# Mutations in a nanobody against an SCP2 domain-containing protein

The target is an SCP2 domain-containing protein from an unclassified Nocardioides.

Target sequence: MFLTGSDDDDVVSYIGSTIQGTLRDPSYLAAHAAPVGRFRLGLIDPDCVLLVDCGTAEVRVGRRSEPGVTGVVAMAGETALAACRGQVDLRAAVASGQIVVDGAGEVLLDLFAERRLANVG

Starting nanobody, numbered sequentially along its chain: EVQLVESGGGVVQPGRSLRLSCAASGFTSRIYFMHWVRQAPGKGLEWIGNIGRFGTTDYNPSLKSLVTISRDDSTNTLYLQMNSLRAEDTAIYYCAREKFTFYSIYVSIDSLDSWGKGTLVTVSS

In silico complex, binder last:
Amino acid sequence: MFLTGSDDDDVVSYIGSTIQGTLRDPSYLAAHAAPVGRFRLGLIDPDCVLLVDCGTAEVRVGRRSEPGVTGVVAMAGETALAACRGQVDLRAAVASGQIVVDGAGEVLLDLFAERRLANVG
Amino acid sequence: EVQLVESGGGVVQPGRSLRLSCAASGFTSRIYFMHWVRQAPGKGLEWIGNIGRFGTTDYNPSLKSLVTISRDDSTNTLYLQMNSLRAEDTAIYYCAREKFTFYSIYVSIDSLDSWGKGTLVTVSS
Repeated sequence: MFLTGSDDDDVVSYIGSTIQGTLRDPSYLAAHAAPVGRFRLGLIDPDCVLLVDCGTAEVRVGRRSEPGVTGVVAMAGETALAACRGQVDLRAAVASGQIVVDGAGEVLLDLFAERRLANVG
Repeated sequence: EVQLVESGGGVVQPGRSLRLSCAASGFTSRIYFMHWVRQAPGKGLEWIGNIGRFGTTDYNPSLKSLVTISRDDSTNTLYLQMNSLRAEDTAIYYCAREKFTFYSIYVSIDSLDSWGKGTLVTVSS
């Protein structure tokens, strides 16, 4: 599903794979309490919903409406991509309105902030 | 200019099936959530379902067994297949585009930014 050959589809796939990688990263799991909940990440341009299920450690393309989520987060796709690359101060982005968070959505943001590709080596 | 044109409506007998079309122009429908919504005479808008960027569909639970939404990316056309039609399915059927904003976290029908003019389906003996 994630790999379709479009540049925008590749961006969505990269963001989803990055979050899923953090959920499955032994270094992250050793340093943090296991994250809990199901989260909806709404990307704006490219428009897409990702469902982040911490219980199964899966990220997949989600339905527009998904019952039983613990929190929701919305941000531009460009912002999400930059966050995956460690290029966004997530707290400042929330404060400025670049990232919108509701419910327990900050759990999802911690999955970006605690992961850096250079640390995986 | 963004345009959505529904077609395929008409008078059909109860128990029959019908496929509606929505021709999109001025944008690429594959990259948006596209929705079907209907309005029966004297009633409010009823959401039917949607289809997203990767073909993921979502349906009103009360209609899920009766409808299927699909999209042909090569013709930029959205479809609604309806089965076992009943008199209560008489309605104007609209297709609509959703464009995400930061308020999309709180989805409502108000997030639909572009609508077709609708196609009338009348289910009658």

All structures and binding changes here are computed by a model, not measured.

## Trial 1

In CDR1, the binder's R30 forms a salt bridge with D9 on a target helix. What happens with R to K at position 30?

Prediction: The modelled interaction gets weaker, and the starting design remains the template. The variant has no reliable pose. Lysine keeps the charge, so the bridge may need arginine's longer reach or its broad, hydrogen-bonding tip.

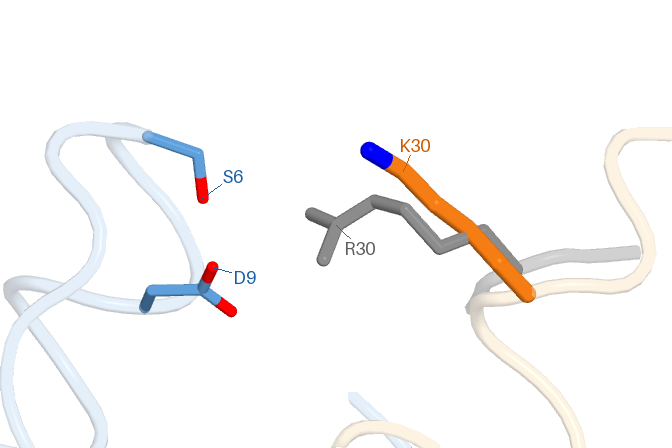
R to K at position 30, with the old side chain gray, the new one orange, and target S6 and D9 blue. Only one of the repeated predictions is pictured each time, with dashes for its possible hydrogen bonds; some don't hold up in repeat predictions, and the text doesn't count them.

## Trial 2

The binder's I105, in CDR3, rests against target V72 and V100 while its backbone hydrogen-bonds to target R40. How does I to G at position 105 fare?

Prediction: The mutation is predicted to destabilize the complex greatly and is dropped. No dependable binding geometry emerges. Glycine probably leaves the valines uncovered and makes the loop more flexible.

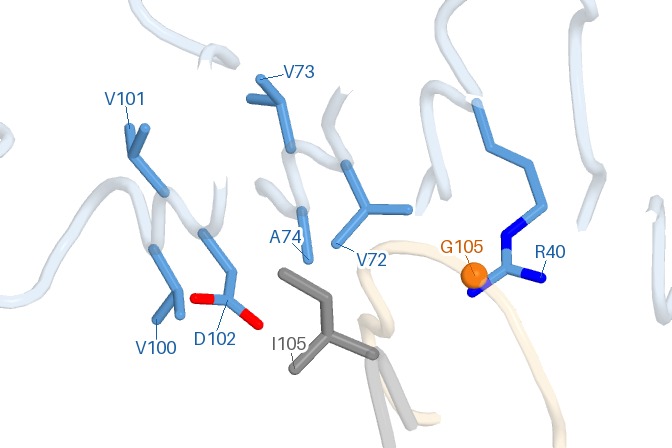
I to G at position 105, overlaid on the template's pose near target R40, V72 and V100.

## Trial 3

F100 in the binder's CDR3 contacts target I44, D47, V49 and R64, with a backbone hydrogen bond to D47. What follows from F to W at position 100?

Prediction: Predicted affinity decreases sharply, so F100 stays. The model cannot place this variant with confidence, but tryptophan's double ring may be too large for a site that fits phenylalanine.

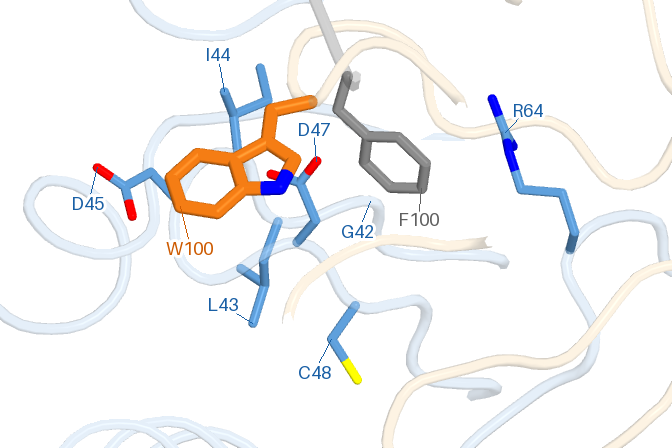
F to W at position 100, overlaid on the template's pose near target I44, D47 and R64.

## Trial 4

Further along CDR3, the binder's F102 lies against target I44, M75, Q98 and V100. What does F to L at position 102 do?

Prediction: It is computed to be favorable, and this variant becomes the template. L102 touches target A74, M75, Q98 and V100. The smaller, more flexible leucine may settle more easily onto this largely hydrophobic strand surface.

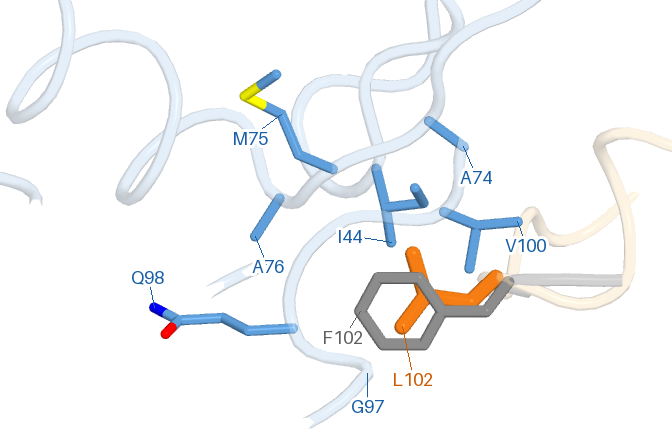
F to L at position 102, with target I44, A74, M75, Q98 and V100.

## Trial 5

The binder's I31, in CDR1, only grazes target L3, G5 and D47. How does the complex respond to I to K at position 31?

Prediction: The modelled interaction gets stronger, and K31 joins the template. It makes only marginal contact with target D8 and D47, while binder F100 adds packing against target G42. A polar side chain may suit this acidic edge better than isoleucine, though direct contacts explain little.

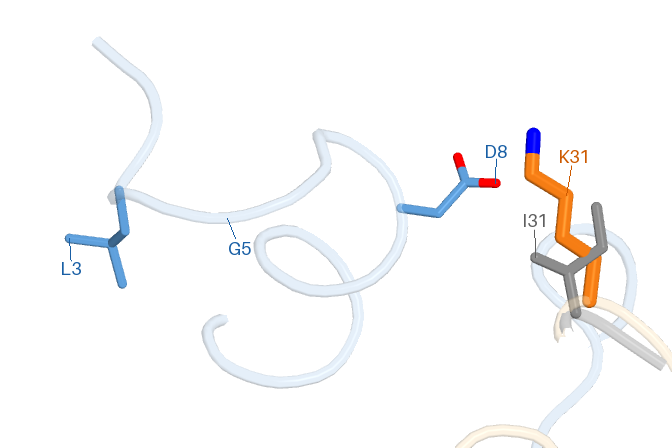
I to K at position 31, with target L3, G5 and D8.

## Trial 6

In CDR2, binder D58 contacts target R63 and hydrogen-bonds to the backbone of target S65. Binder I105 covers target V72 and V100, its backbone bonding to target R40 and R64. What is the effect of D to Y at position 58 with I to W at position 105?

Prediction: The pair is predicted to be highly deleterious, and neither is kept. No trustworthy pose is found. Either bulky ring could crowd the interface, and this trial cannot separate them.

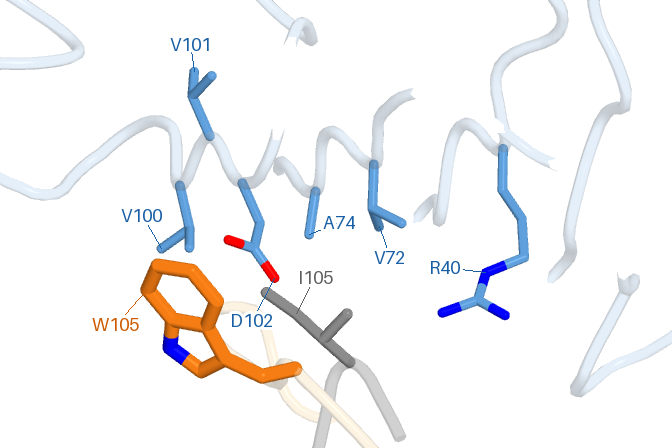
I to W at position 105, overlaid on the template's pose near target R40, V72 and V100.

## Trial 7

Binder F33 in CDR1 meets target C48, V49 and R64, and binder F54 in CDR2 meets target D9, V12, C48 and V61. What comes of F to L at position 33 with F to G at position 54?

Prediction: The modelled interaction gets much weaker, leaving the template unchanged. L33 reaches only target R64, and G54 makes no lasting contact. Binder D58 and Y106 lose hydrogen bonds, and new contacts from binder K31 and R53 do not compensate. Lost aromatic packing is the likely cause, with each mutation's share unknown.

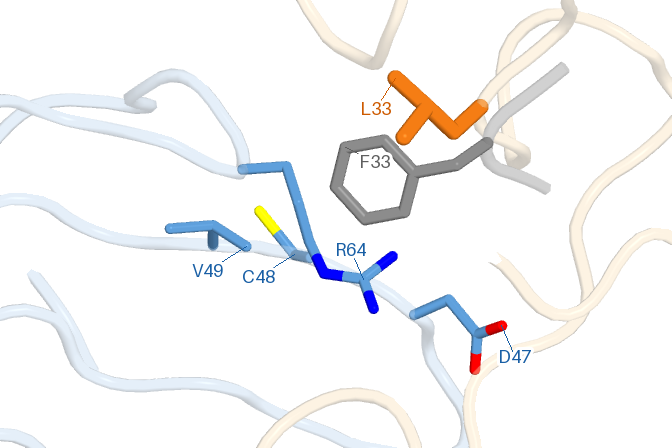
F to L at position 33, with target D47, C48, V49 and R64.

## Trial 8

The binder's T56, in CDR2, leans on R63 in a target loop. How does T to Q at position 56 compare?

Prediction: This mutation is predicted to be neutral and is not carried forward. Q56 touches target V61 and hydrogen-bonds to the backbone of target G62, but binder R53 loses its bond to the backbone of target D47. The gains and losses may cancel.

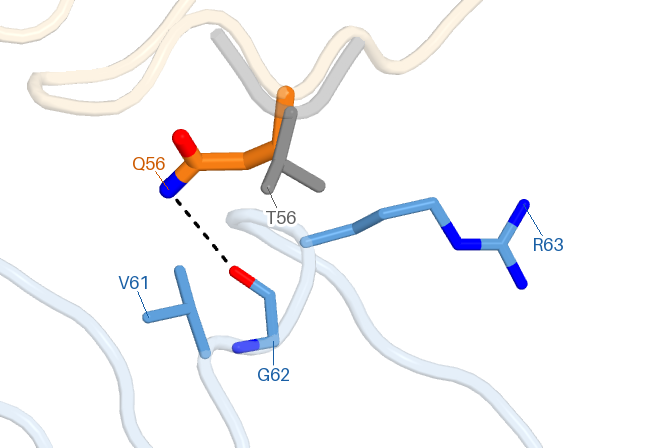
T to Q at position 56, with target V61, G62 and R63.

## Trial 9

In CDR3, binder E98 lies against target R64 and forms a salt bridge with it. Binder L102 now contacts target I44, A74, M75, Q98 and V100. What results from E to R at position 98 with L to Q at position 102?

Prediction: Together they are computed to be very unfavorable, and the template stands. The bound arrangement is uncertain. R98 could repel target R64, while Q102 would put a polar amide on a hydrophobic patch; either or both may be responsible.

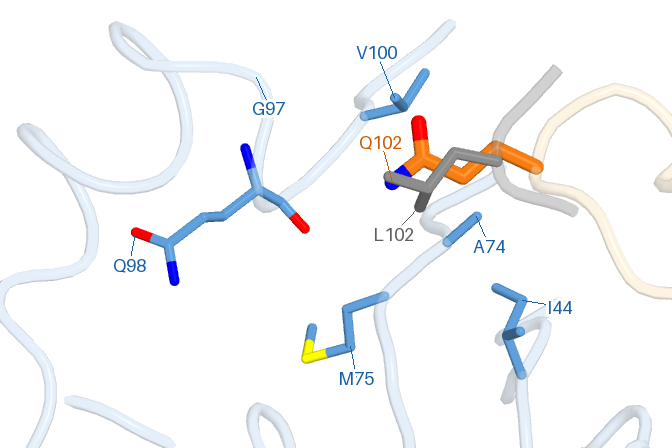
L to Q at position 102, overlaid on the template's pose near target I44, A74, M75 and V100.

## Trial 10

Binder K31 brushes target D8 and D47, and binder V107 in CDR3 rests on target R64. What about K to D at position 31 with V to Y at position 107?

Prediction: Predicted affinity is about the same, so the template is retained. D31 skims target D47, and Y107 has no consistent partner. Binder K99 gains a salt bridge to target D47, while binder R53 and D58 lose hydrogen bonds. Positive charge at position 31 appears not to be essential, although the second mutation could mask a cost.

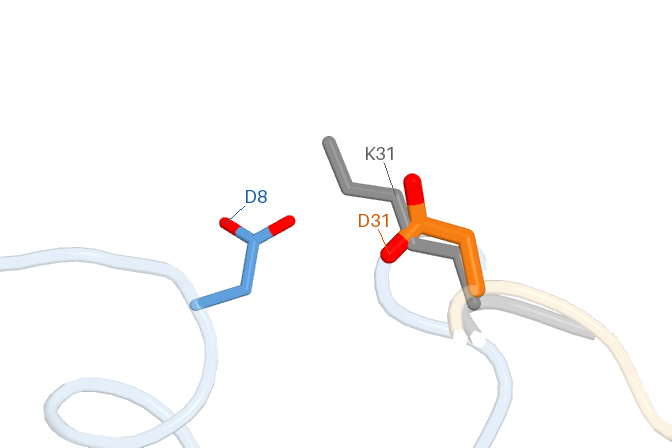
K to D at position 31, with target D8.

## Trial 11

Binder T56 touches target R63. Binder I105 sits on target V72 and V100, with backbone bonds to target R40 and R64. How do T to I at position 56 and I to H at position 105 fare together?

Prediction: They are predicted to stabilize the complex, and both enter the template. I56 spans target V61 and R63. H105 keeps the V72 contact and the backbone bond to R40. Binder Y103 now covers target V100, while binder Y106 loses its bond to target D102. Added hydrophobic packing at position 56 is a plausible reason, but neither mutation is tested alone.

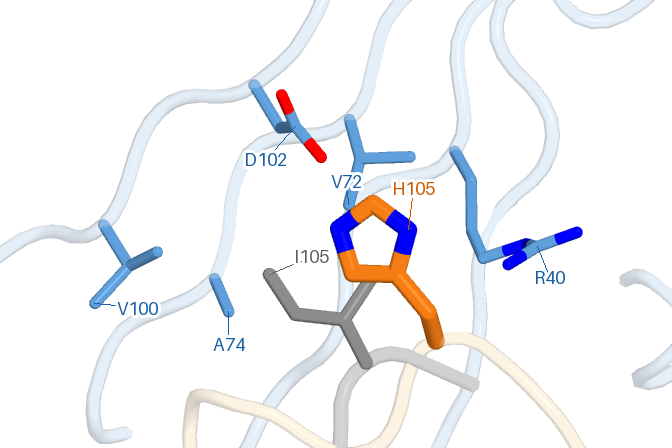
I to H at position 105, with target R40, V72, V100 and D102.

## Trial 12

Binder F54 lies among target D9, V12, C48 and V61, and binder L102 among target I44, A74, M75 and V100. What happens with F to T at position 54 and L to I at position 102?

Prediction: There is a large decrease in predicted affinity, and both are discarded. The model settles on no clear pose. Threonine is probably too small to replace the ring, and isoleucine's branch near the backbone may also fit poorly.

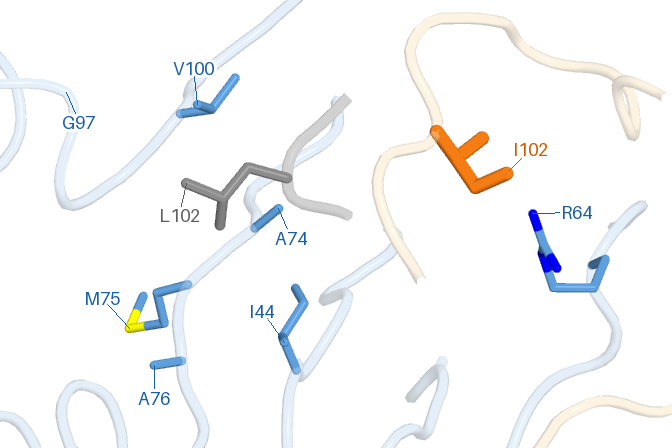
L to I at position 102, overlaid on the template's pose near target I44, A74, M75 and V100.

## Trial 13

Binder F33 now contacts target D47, C48, V49 and R64, while binder L102 covers target I44, A74, M75 and V100. What follows from F to I at position 33 with L to Y at position 102?

Prediction: This combination is predicted to destabilize the complex severely and is not adopted. Its placement is unreliable. Position 33 may miss its flat ring, tyrosine may be too bulky or polar at position 102, or both.

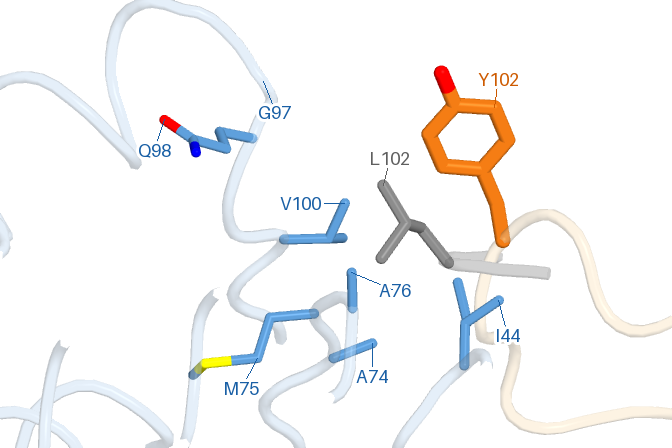
L to Y at position 102, with target I44, A74, M75 and V100.

## Trial 14

The binder's E98 pairs with target R64 in a salt bridge. What does E to Y at position 98 do?

Prediction: The modelled interaction gets far weaker, so E98 stays. There is no convincing pose to inspect, but a large, uncharged ring cannot form the bridge. Together with trial 9, this suggests that target R64 needs an acidic partner here.

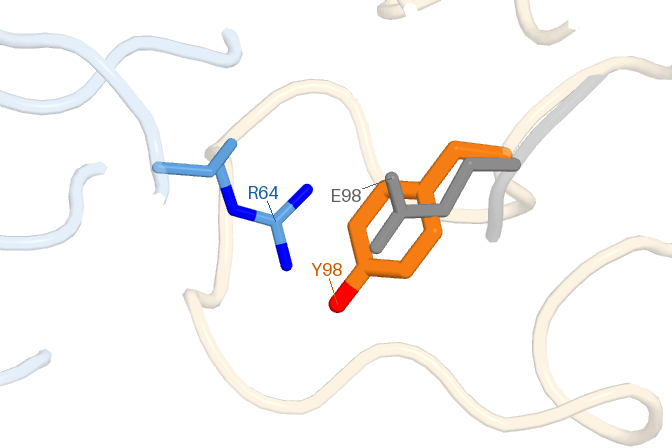
E to Y at position 98, overlaid on the template's pose near target R64.

## Trial 15

Binder R30 forms a salt bridge to target D9, and binder L102 touches target I44, A74, M75 and V100. What is the effect of R to N at position 30 with L to M at position 102?

Prediction: The pair is computed to be unfavorable, and the template holds. M102 keeps leucine's partners, whereas N30 has no stable contact. Binder R53, F54 and D58 each lose an interaction too. In light of trial 1, the missing arginine is the likelier cause, though methionine may contribute.

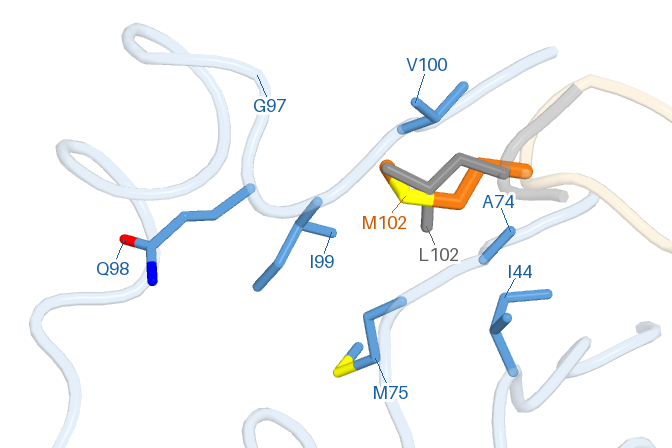
L to M at position 102, with target I44, A74, M75 and V100.

## Trial 16

The binder's D58 rests against target R63 and hydrogen-bonds to both the backbone and side chain of target S65. How does D to Y at position 58 fare alone?

Prediction: It is predicted to be strongly deleterious, and D58 is kept. The variant's pose is unresolved. Tyrosine probably cannot reproduce aspartate's compact hydrogen bonding to this loop. This mutation could account for trial 6 by itself, leaving the effect of binder W105 unknown.

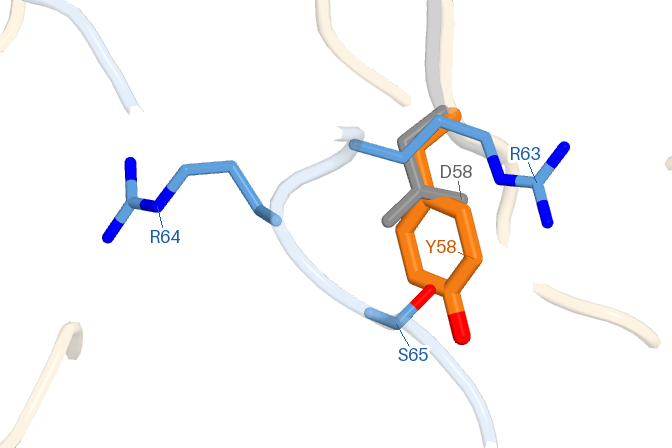
D to Y at position 58, overlaid on the template's pose near target R63, R64 and S65.

## The final design

The best design overall is the template from trial 11: EVQLVESGGGVVQPGRSLRLSCAASGFTSRKYFMHWVRQAPGKGLEWIGNIGRFGITDYNPSLKSLVTISRDDSTNTLYLQMNSLRAEDTAIYYCAREKFTLYSHYVSIDSLDSWGKGTLVTVSS

It carries I to K at position 31, T to I at position 56, F to L at position 102 and I to H at position 105. Its interface is confidently modelled, and its predicted affinity is far higher than that of the starting design.

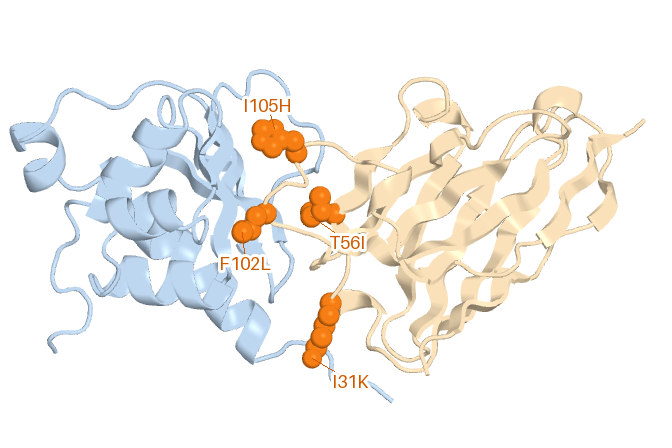
The whole final complex, with the target pale blue, the binder pale orange, and side chains that differ from the start as orange spheres.

## What this target wants from a binder

The predictions favor a hydrophobic center made of binder F33, F54 and F100, covering target V12, I44, C48, V49 and V61. Beside it, leucine is preferred to phenylalanine at binder position 102, facing target A74, M75 and V100. They also favor specific polar partners on the binder: R30 for target D9, D58 for target S65 and E98 for target R64. Binder R53, never mutated here, bridges to target D8 and D9.

The model allows more variety at binder positions 31, 56 and 105, favoring lysine over isoleucine at 31 and the combination of I56 and H105. It argues against tryptophan at 100, glycine at 105, tyrosine at 58 or 98, and even the conservative lysine at 30. Removing the ring at 33 or 54 also looks costly to predicted binding, although that evidence comes only from paired mutations.